# Notes on an antibody interface: a Cyanovirin-N domain-containing protein

Target, Cyanovirin-N domain-containing protein from Candolleomyces: MSFAKSSTDISIDASTTDLSANCRTMGGGSRRSVIRLNEYVGNNHGRFVVGGKDFGASATNIHLIQDTNNHTTYLVANLRDRFGSVRPTLLDLNSIIANKDGRLAYVGSLHTDCYPAGLIDDSFSFVRLLIHGCLGM

Starting design, an antibody Fv with each chain numbered sequentially: VH: EVKLLESGPGLVQPSQTLSLTCTVSGFSLTDYIVSWVRQPPGKGLEWIAAISPRGRTRYNSALKSRLSINRDTSKSQVFLKMNSLQTEDTAIYFCTRSDIDKTLDYWGPGTMVTVSS VL: DIQMTQSPPSLSASLGDKVTITCQASQDILIILAWYQQKPGKAPRQLIRYASILMLGTPSRFSGSGSGRDFSFSISNVASEDIASYYCLQYYDGWTFGAGTKLEIK

In silico complex, binder last:
Amino acid sequence: MSFAKSSTDISIDASTTDLSANCRTMGGGSRRSVIRLNEYVGNNHGRFVVGGKDFGASATNIHLIQDTNNHTTYLVANLRDRFGSVRPTLLDLNSIIANKDGRLAYVGSLHTDCYPAGLIDDSFSFVRLLIHGCLGM
Amino acid sequence: EVKLLESGPGLVQPSQTLSLTCTVSGFSLTDYIVSWVRQPPGKGLEWIAAISPRGRTRYNSALKSRLSINRDTSKSQVFLKMNSLQTEDTAIYFCTRSDIDKTLDYWGPGTMVTVSS
Amino acid sequence: DIQMTQSPPSLSASLGDKVTITCQASQDILIILAWYQQKPGKAPRQLIRYASILMLGTPSRFSGSGSGRDFSFSISNVASEDIASYYCLQYYDGWTFGAGTKLEIK
């Protein structure tokens, strides 16, 4: 599930939340594809919500970071938490976006062990789920 | 508004037990991890202990045998005890909060502890 | 425990210079690294989280990069208000600060 590995020229338009990439096709060519992340991603209490909507309405500084070591692309934005503090956070787009034969597609994360918005994380170790988002509305 | 404030004895003698209090406001201890971090004069920062929303504890392994962290959630207070003080324990002691991403985002101003005979 | 090796221990720079500080982790910590600034007599202030993401209010002349074990922090166009000590912090498993870097302006 690594659209970032099979795609180049990956960018986001902060005003529309359109994710664009040149996606490799099964035939070996490439196709420019666009998907609007506002249709699939929300903001709840300072975390991205996979399966939500309109995170862009409450986010600032929307951009991407590409992590070549892990072949991932992160969506980054400043989000407001439930206490009113604005802070940067990220979402691993490889967990929710796929390249299907040259077309970006939302595939959603079905993480059954996701932390819902407002859940208290009691661990002292980083939990990868904190950057994958959770399905919820 | 999030605030943390340390209080402690200032001057203590070697071999005694240090008792520090961190009083917090603007958030609940049942929602956030609180840590203690110390800094000897002219030296670097050293994380030493944390207590989690459910009261679990973690300690710097080099200091673990001498440390105890506790809290009173109804009073919004976190306590640090350190046994068998030595002059090397002279430092500014900070309490700090981890945000939901686990970084240390809010800090108290620190309290100086001098261990001297 | 995860060890953090930060270098150099001190730097001397002229106004307008670019300076770079590095941290190396004893294991892969993904991008779970933060950078802190501490001015004399003050509590530390977080500048960067997730290796490269600027905190709100951090000037754009500050930057961070890296992933895995190797991380860099840079200040472009060094200014007099940048006199401080700088620390990396791993927060992947527990918390470990680097030893720090003291920046002086000559």
């Amino acid at each position: 599930m690594s659209f970032a590995k099979s795609s180049t020229d990956i960018s986001i338009d902060a005003s529309t939340t359109d994710l664009s990439a040149n996606c490799r096709t099964m035939g070996g060519g490439s196709r420019r594809s666009v998907i609007r992340l506002n249709e699939y991603v929300g903001n709840n209490h300072g975390r991205f919500v996979v399966g939500g909507k309109d995170f862009g309405a409450s986010a600032t500084n929307i951009h991407l970071i590409q992590d070549t070591n892990n072949h991932t692309t992160y969506l980054v934005a400043n989000l407001r938490d439930r206490f009113g503090s604005v802070r940067p956070t990220l979402l691993d787009l490889n967990s929710i976006i796929a390249n299907k034969d040259g077309r970006l597609a939302y595939v959603g994360s079905l993480h059954t062990d996701c932390y819902p918005a407002g859940l208290i994380d009691d661990s002292f170790s980083f939990v990868r789920l904190l950057i994958h988002g959770c399905l919820g509305m | 508004e999030v605030k943390l404030l340390e209080s402690g004895p200032g001057l203590v003698q070697p071999s005694q037990t240090l008792s520090l209090t961190c009083t917090v406001s603007g958030f609940s201890l049942t929602d956030y991890i609180v840590s203690w971090v110390r800094q000897p004069p002219g030296k670097g920062l050293e994380w030493i202990a944390a207590i989690s929303p459910r009261g679990r504890t973690r300690y710097n392994s080099a200091l673990k045998s001498r440390l105890s962290i506790n809290r009173d959630t109804s009073k919004s207070q976190v306590f640090l005890k350190m046994n068998s003080l030595q002059t090397e324990d002279t430092a500014i002691y900070f309490c700090t909060r981890s945000d939901i991403d686990k970084t240390l985002d809010y800090w108290g101003p620190g309290t100086m502890v001098t261990v001297s005979s | 425990d995860i060890q953090m090796t930060q270098s150099p221990p001190s730097l001397s720079a002229s106004l307008g210079d670019k300076v770079t500080i590095t941290c190396q982790a004893s294991q892969d910590i993904l991008i779970i690294l933060a950078w802190y600034q501490q001015k004399p007599g003050k509590a530390p202030r977080q500048l960067i989280r997730y290796a490269s993401i600027l905190m709100l209010g951090t000037p754009s002349r500050f930057s961070g990069s890296g992933s895995g074990r190797d991380f860099s922090f840079s200040i472009s166009n060094v200014a007099s208000e940048d006199i401080a000590s700088y620390y990396c912090l791993q927060y992947y498993d527990g918390w470990t600060f680097g030893a720090g870097t003291k920046l002086e302006i000559k």

No binding was measured for this document; the structures and the outcomes alike are computed predictions.

## CDR-H1, CDR-H2 and the light-chain face

The first mutant combined heavy-chain Y32W + heavy-chain R56Y + light-chain D93I. It was far inferior to the starting design by the score. In the starting design, heavy-chain Y32 in CDR-H1 packed on target F83. Heavy-chain R56 in CDR-H2 formed a salt bridge with target D122 and packed on F124, while light-chain D93 in CDR-L3 hydrogen-bonded to S125. The mutant could not be placed reliably, so its new contacts are unknown. One plausible factor is that tyrosine at 56 has no positive charge to offer D122, but the three mutations were not separated.

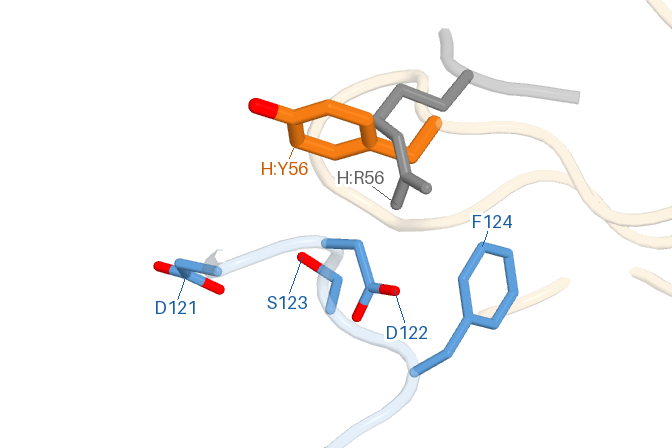
Heavy-chain R56Y, with the old side chain in gray, the new one in orange and target residues D121, D122, S123 and F124 in blue. The close-ups each come from a single predicted structure, whose polar contacts are dashed; the description keeps to bonds found in a majority of the models.

The next mutant, light-chain R49L + Y50D + Y92L, was also expected to hurt, though by less. R49, a framework residue, sat close to the like-charged target R87, yet its side chain hydrogen-bonded to the backbone of P88. Y50 in CDR-L2 packed on L90, F126 and I131, and Y92 in CDR-L3 paired backbone to backbone with F126. No trustworthy pose came back. Y50D probably put a negative charge where the target offered mostly greasy surface; how much each mutation mattered is unresolved.

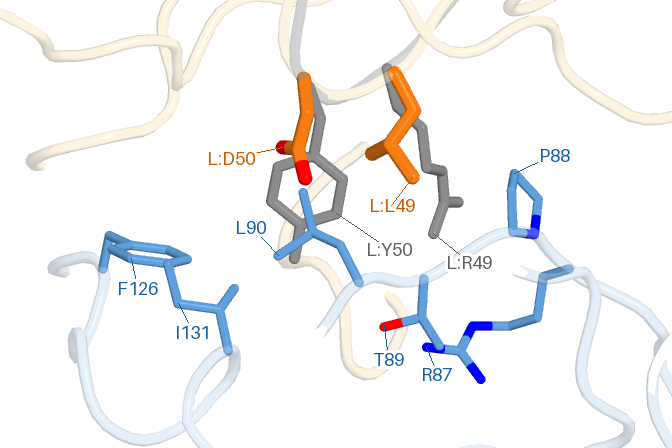
Light-chain Y50D and R49L laid onto the earlier design's pose, with target residues R87, P88, T89, L90, F126 and I131.

Then came a single mutation in CDR-H2, heavy-chain R54N. This mutant was superior by the score and became the working design. R54 had hydrogen-bonded to target D122 through its own backbone and packed against the same residue; N54 did both as well. The shorter, neutral side chain therefore cost no contact at this position. Elsewhere, light-chain L56 now packed on R87 and P88, while the salt bridge between heavy-chain D99 and R87 was missing from this model. The contacts do not clearly explain the gain.

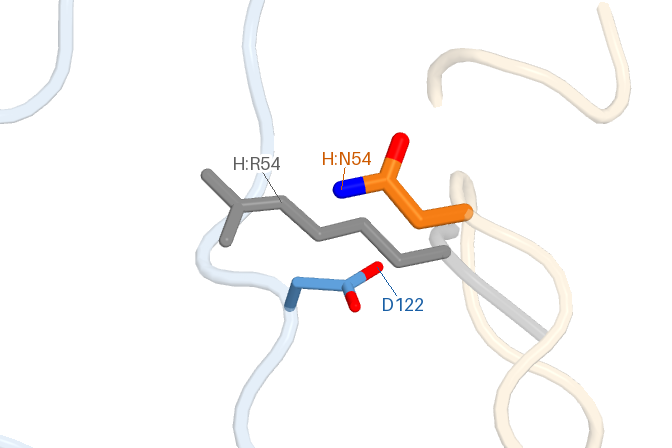
Heavy-chain R54N beside target residue D122.

## CDR-H3 and the neighbouring light-chain loops

Heavy-chain K102H, in CDR-H3, was tried on the R54N design. The model rated it far less likely to bind. K102 had formed a salt bridge with target D121, and its side chain had hydrogen-bonded to the backbones of S123 and S125. No dependable pose was obtained for H102. Histidine is shorter than lysine and usually uncharged at neutral pH, so it was probably a weaker partner for D121.

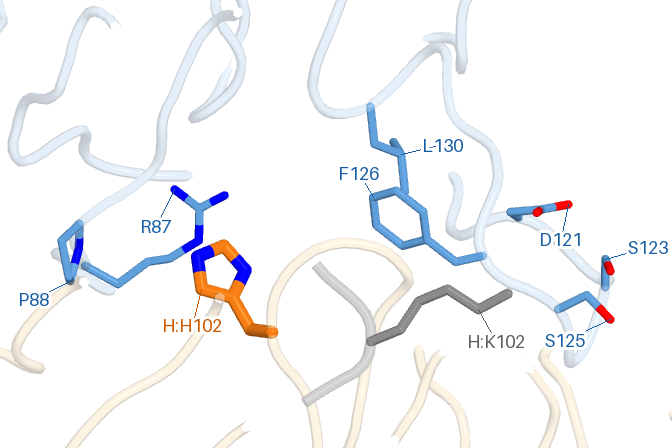
Heavy-chain K102H laid onto the earlier design's pose, with target residues R87, P88, D121, S123, S125, F126 and L130.

Light-chain I32L, in CDR-L1, looked like a gentle mutation, but the mutant was far inferior by the score. I32 had packed on target F126, and the model could not settle where L32 would go. Isoleucine and leucine have the same size and polarity and differ only in where the side chain branches. The contacts offer no explanation for so large a drop.

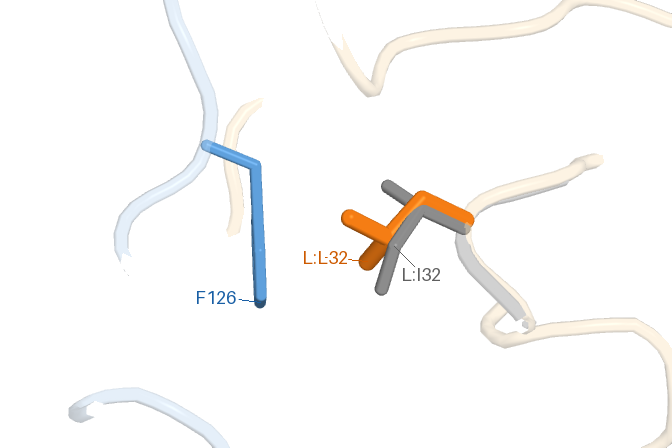
Light-chain I32L laid onto the earlier design's pose, with target residue F126.

The following mutant joined heavy-chain R97I + heavy-chain I100G + light-chain L54I. It was expected to help, and all three mutations were carried into the working design alongside R54N. In CDR-H3, R97 had no steady contact with the target, and neither did I97. I100 had packed on target G46, R47 and R87; G100 gave up that packing but kept its backbone hydrogen bond to R47. In CDR-L2, residue 54 made only slight contact with P88 before and after.

Other contacts shifted too. Heavy-chain V2 and F27 came to pack on F83, and Y32 on R82, while the salt bridge from heavy-chain D101 to R87 disappeared. The improvement belongs to the set, since no mutation was tested alone.

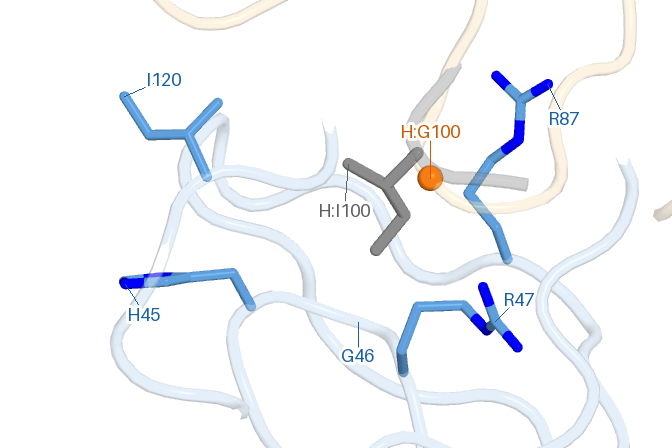
Heavy-chain I100G, with target residues H45, G46, R47, R87 and I120.

## CDR-H2 against the D122 and F124 loop

Heavy-chain S52F left the mutant far less likely to bind, by the model. S52, in CDR-H2, had hydrogen-bonded to target D122 and packed on F124. F52 held no steady contact with the target, the whole pose shifted, and neighbouring A50 and P53 lost their packing on F124, I120 and D122. Phenylalanine is much bulkier than serine and cannot make the side-chain hydrogen bond, so it was probably a poor fit in this spot.

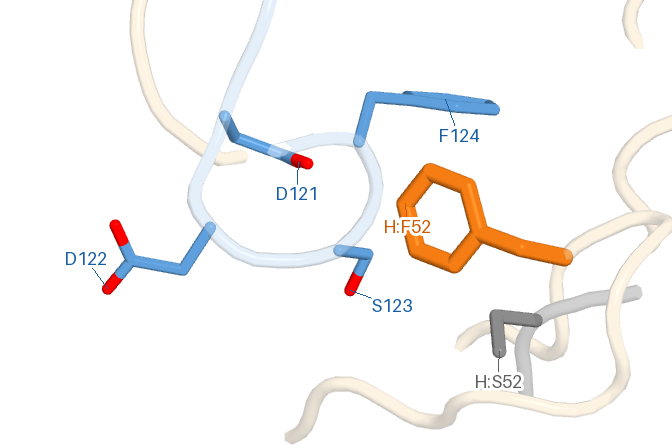
Heavy-chain S52F, with target residues D121, D122, S123 and F124.

With heavy-chain R56I, tested alone, the mutant was inferior by the score, though not drastically. R56 had bridged to D122 and packed on F124, whereas I56 only grazed both. P53 also lost its packing on I120 and D122, and N54 lost its backbone hydrogen bond to D122. The likely reason is charge: isoleucine cannot pair with an aspartate.

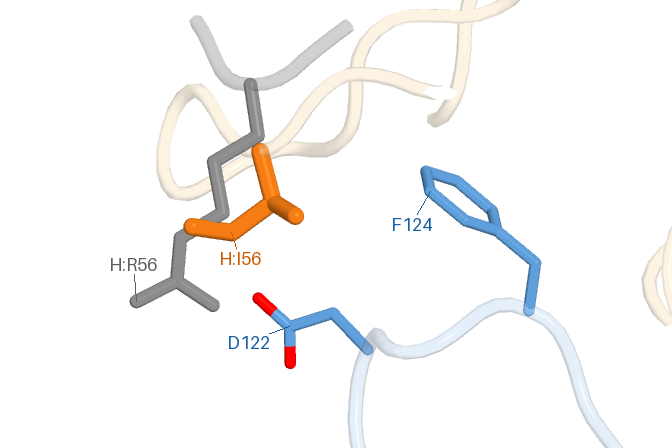
Heavy-chain R56I, with target residues D122 and F124.

A mutant spread over three loops, heavy-chain Y32Q + heavy-chain D101Q + light-chain Y92I, was expected to hurt badly. Y32 had packed on target R82 and F83; Q32 hardly met F83. D101 had formed a salt bridge with R47 and a hydrogen bond to T89. Q101 kept the bond to T89 and added one to the backbone of G46, but, being neutral, it could not keep the salt bridge. I92 retained the backbone pairing with F126. Losing the aromatic ring at 32 and the charge at 101 may both have contributed, but the mutant cannot divide the blame.

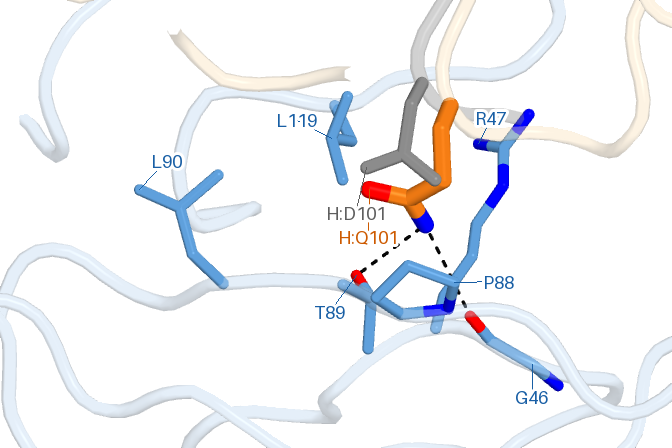
Heavy-chain D101Q, with target residues G46, R47, P88, T89, L90 and L119.

Next, three neighbours in CDR-H2 changed together: heavy-chain S52R + P53K + N54T. By the score this mutant was far inferior. S52 had hydrogen-bonded to D122 and packed on F124, P53 had packed on I120 and D122, and N54 had held D122 through its backbone. The model found no convincing arrangement for the replacements. Positive charge near D122 might sound attractive, but two long side chains in place of compact ones probably disturbed a close fit.

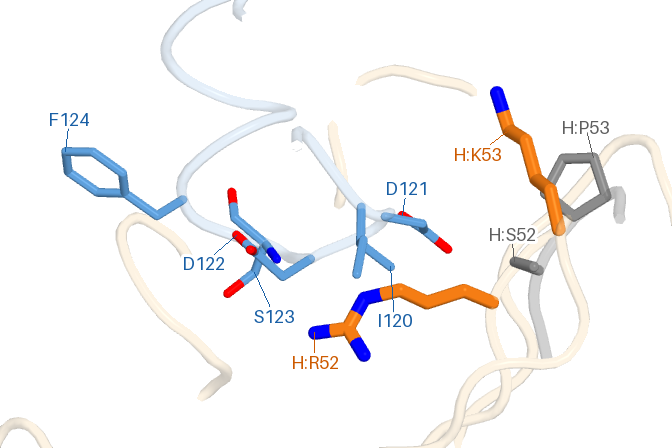
Heavy-chain S52R and P53K, with target residues I120, D121, D122, S123 and F124.

## CDR-H3, CDR-L2 and CDR-L3 together

The mutant heavy-chain G100S + light-chain S52F + light-chain D93Q was less likely to bind than the working design, by the model. S100 packed on target R47 but lost the backbone hydrogen bond that G100 had made there. Light-chain F52 packed on I65, which S52 had only brushed. Q93 merely skimmed F124 and S125, where D93 had hydrogen-bonded to S125. Heavy-chain D101 gained a salt bridge with R87, so the contacts pointed both ways, and they do not single out a cause.

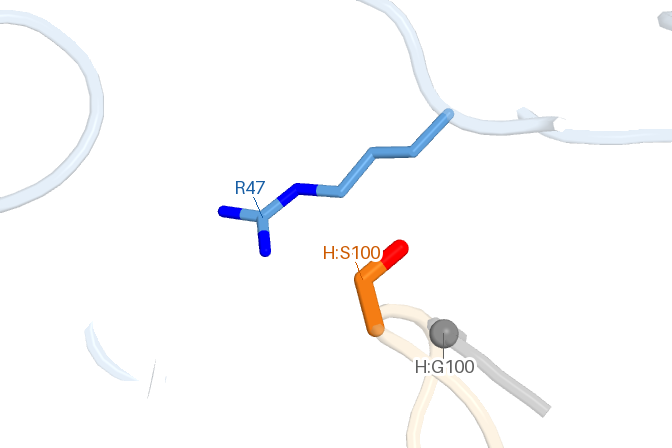
Heavy-chain G100S beside target residue R47.

Heavy-chain D99Y, a single mutation in CDR-H3, was expected to hurt severely. In the working design's model, D99 formed a salt bridge with target R87. Y99 had no reliable placement. Tyrosine carries no negative charge, so the attraction to the arginine was probably lost.

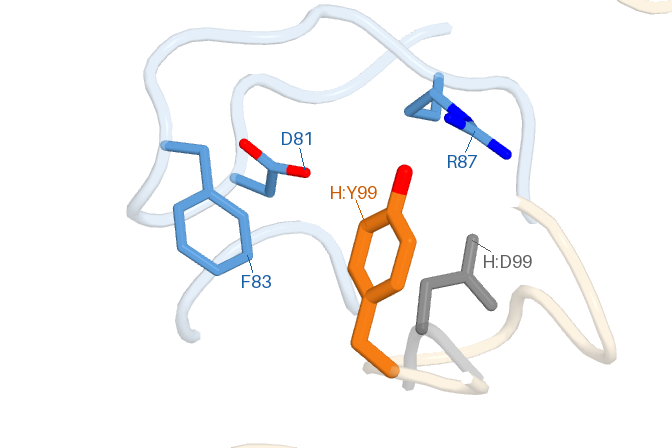
Heavy-chain D99Y laid onto the earlier design's pose, with target residues D81, F83 and R87.

The mutant heavy-chain I51R + heavy-chain R56P + light-chain D93Y was far inferior by the score. I51 had touched F124 only lightly, while R56 held its salt bridge with D122 and D93 its hydrogen bond to S125. Nothing about the new contacts could be read with confidence. Proline at 56 again removed the charge facing D122, a likely part of the loss, though the other mutations may have added to it.

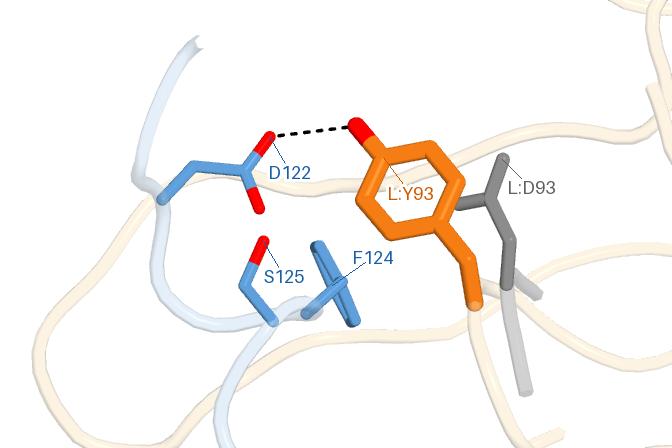
Light-chain D93Y, with target residues D122, F124 and S125.

Heavy-chain R56L + light-chain Y50D + light-chain I53T fared no better: the model judged this mutant far less likely to bind. Besides the R56 salt bridge, it altered two CDR-L2 residues, Y50, which had packed on T89 and L90, and I53, which had packed on I65, V76 and P88. The mutant's pose was too uncertain to interpret. All three mutations probably swapped a suitable side chain for a mismatched one in charge or polarity, but their shares are unknown.

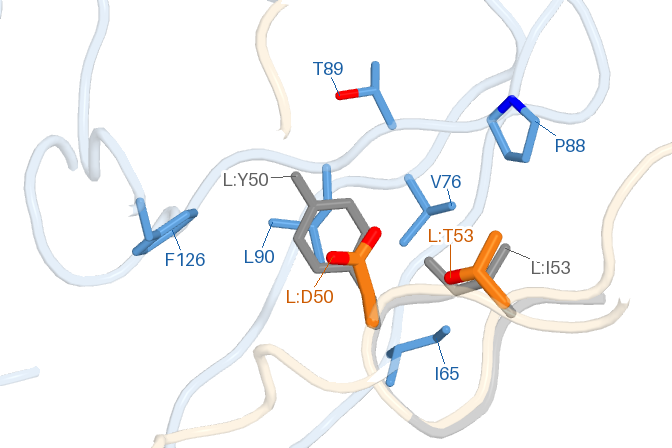
Light-chain Y50D and I53T laid onto the earlier design's pose, with target residues I65, V76, P88, T89, L90 and F126.

Light-chain S52K, in CDR-L2, was tested by itself, and the mutant was inferior by the score. K52 packed on target I65, where S52 had made only slight contact. Heavy-chain Y106 gained a hydrogen bond to D81 and light-chain Y92 packed on F126, while heavy-chain P53 lost its packing on D122. On contacts alone this looks close to an even trade, so the drop remains unexplained.

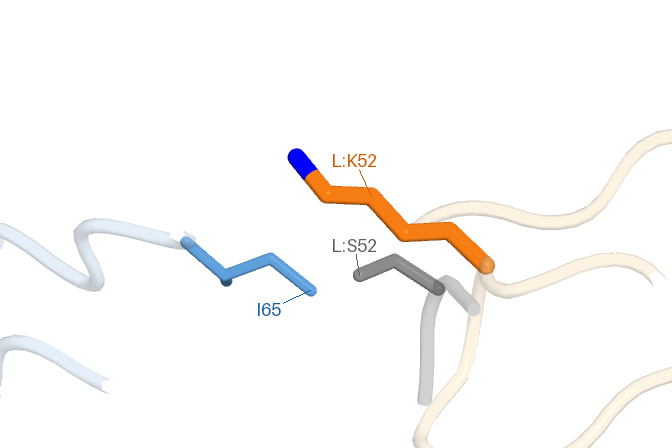
Light-chain S52K beside target residue I65.

## The assembled interface

The best design overall was therefore the starting antibody with heavy-chain R54N + R97I + I100G and light-chain L54I. It was far superior to the starting design by the score, and its modelled interface carries moderate confidence.

Final design: VH: EVKLLESGPGLVQPSQTLSLTCTVSGFSLTDYIVSWVRQPPGKGLEWIAAISPNGRTRYNSALKSRLSINRDTSKSQVFLKMNSLQTEDTAIYFCTISDGDKTLDYWGPGTMVTVSS VL: DIQMTQSPPSLSASLGDKVTITCQASQDILIILAWYQQKPGKAPRQLIRYASIIMLGTPSRFSGSGSGRDFSFSISNVASEDIASYYCLQYYDGWTFGAGTKLEIK

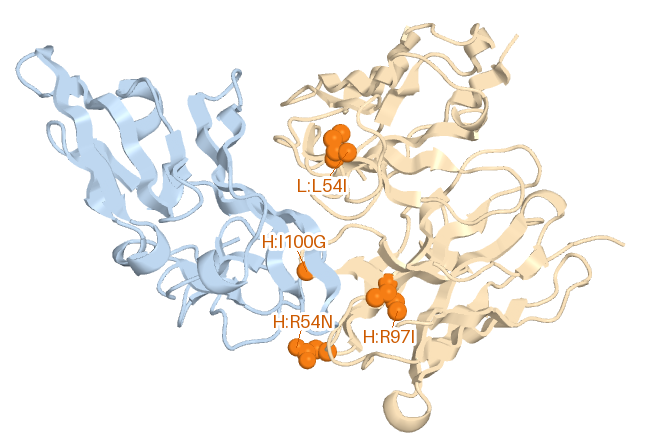
The whole final complex, with the target in pale blue, the binder in pale orange and the side chains that differ from the start as orange spheres.

## What this target wants from a binder

The predictions favored matching charge to charge. Target D122 called for a positive side chain at heavy-chain 56: every neutral replacement tried there lost, including isoleucine on its own. Lysine at heavy-chain 102 suited D121, and histidine did not replace it. Around R47 and R87, the predictions favored aspartates in CDR-H3. The single mutation D99Y supports this at 99; at 101 the evidence is weaker, because D101Q came with other mutations.

Heavy-chain 52 favored a small, polar residue beside D122 and F124. Phenylalanine failed there alone, and arginine failed in company. At 54, asparagine was preferred to arginine, with the backbone contact to D122 kept. Glycine at 100 belonged to a successful set and serine to an unsuccessful one, so that preference is tentative.

On the light chain, the target's greasy patch of I65, V76, P88, L90 and F126 was met by I32, Y50 and I53. Isoleucine at 32 should be kept, since even leucine was predicted to cost a great deal. Polar or acidic replacements at 50 and 53 are best avoided, although they were only tested in combinations. The same caution applies to D93, which hydrogen-bonded to S125 and whose replacements always came with other mutations. At light-chain 52, serine was favored over lysine, for reasons the contacts do not show. More contact there did not mean a better prediction.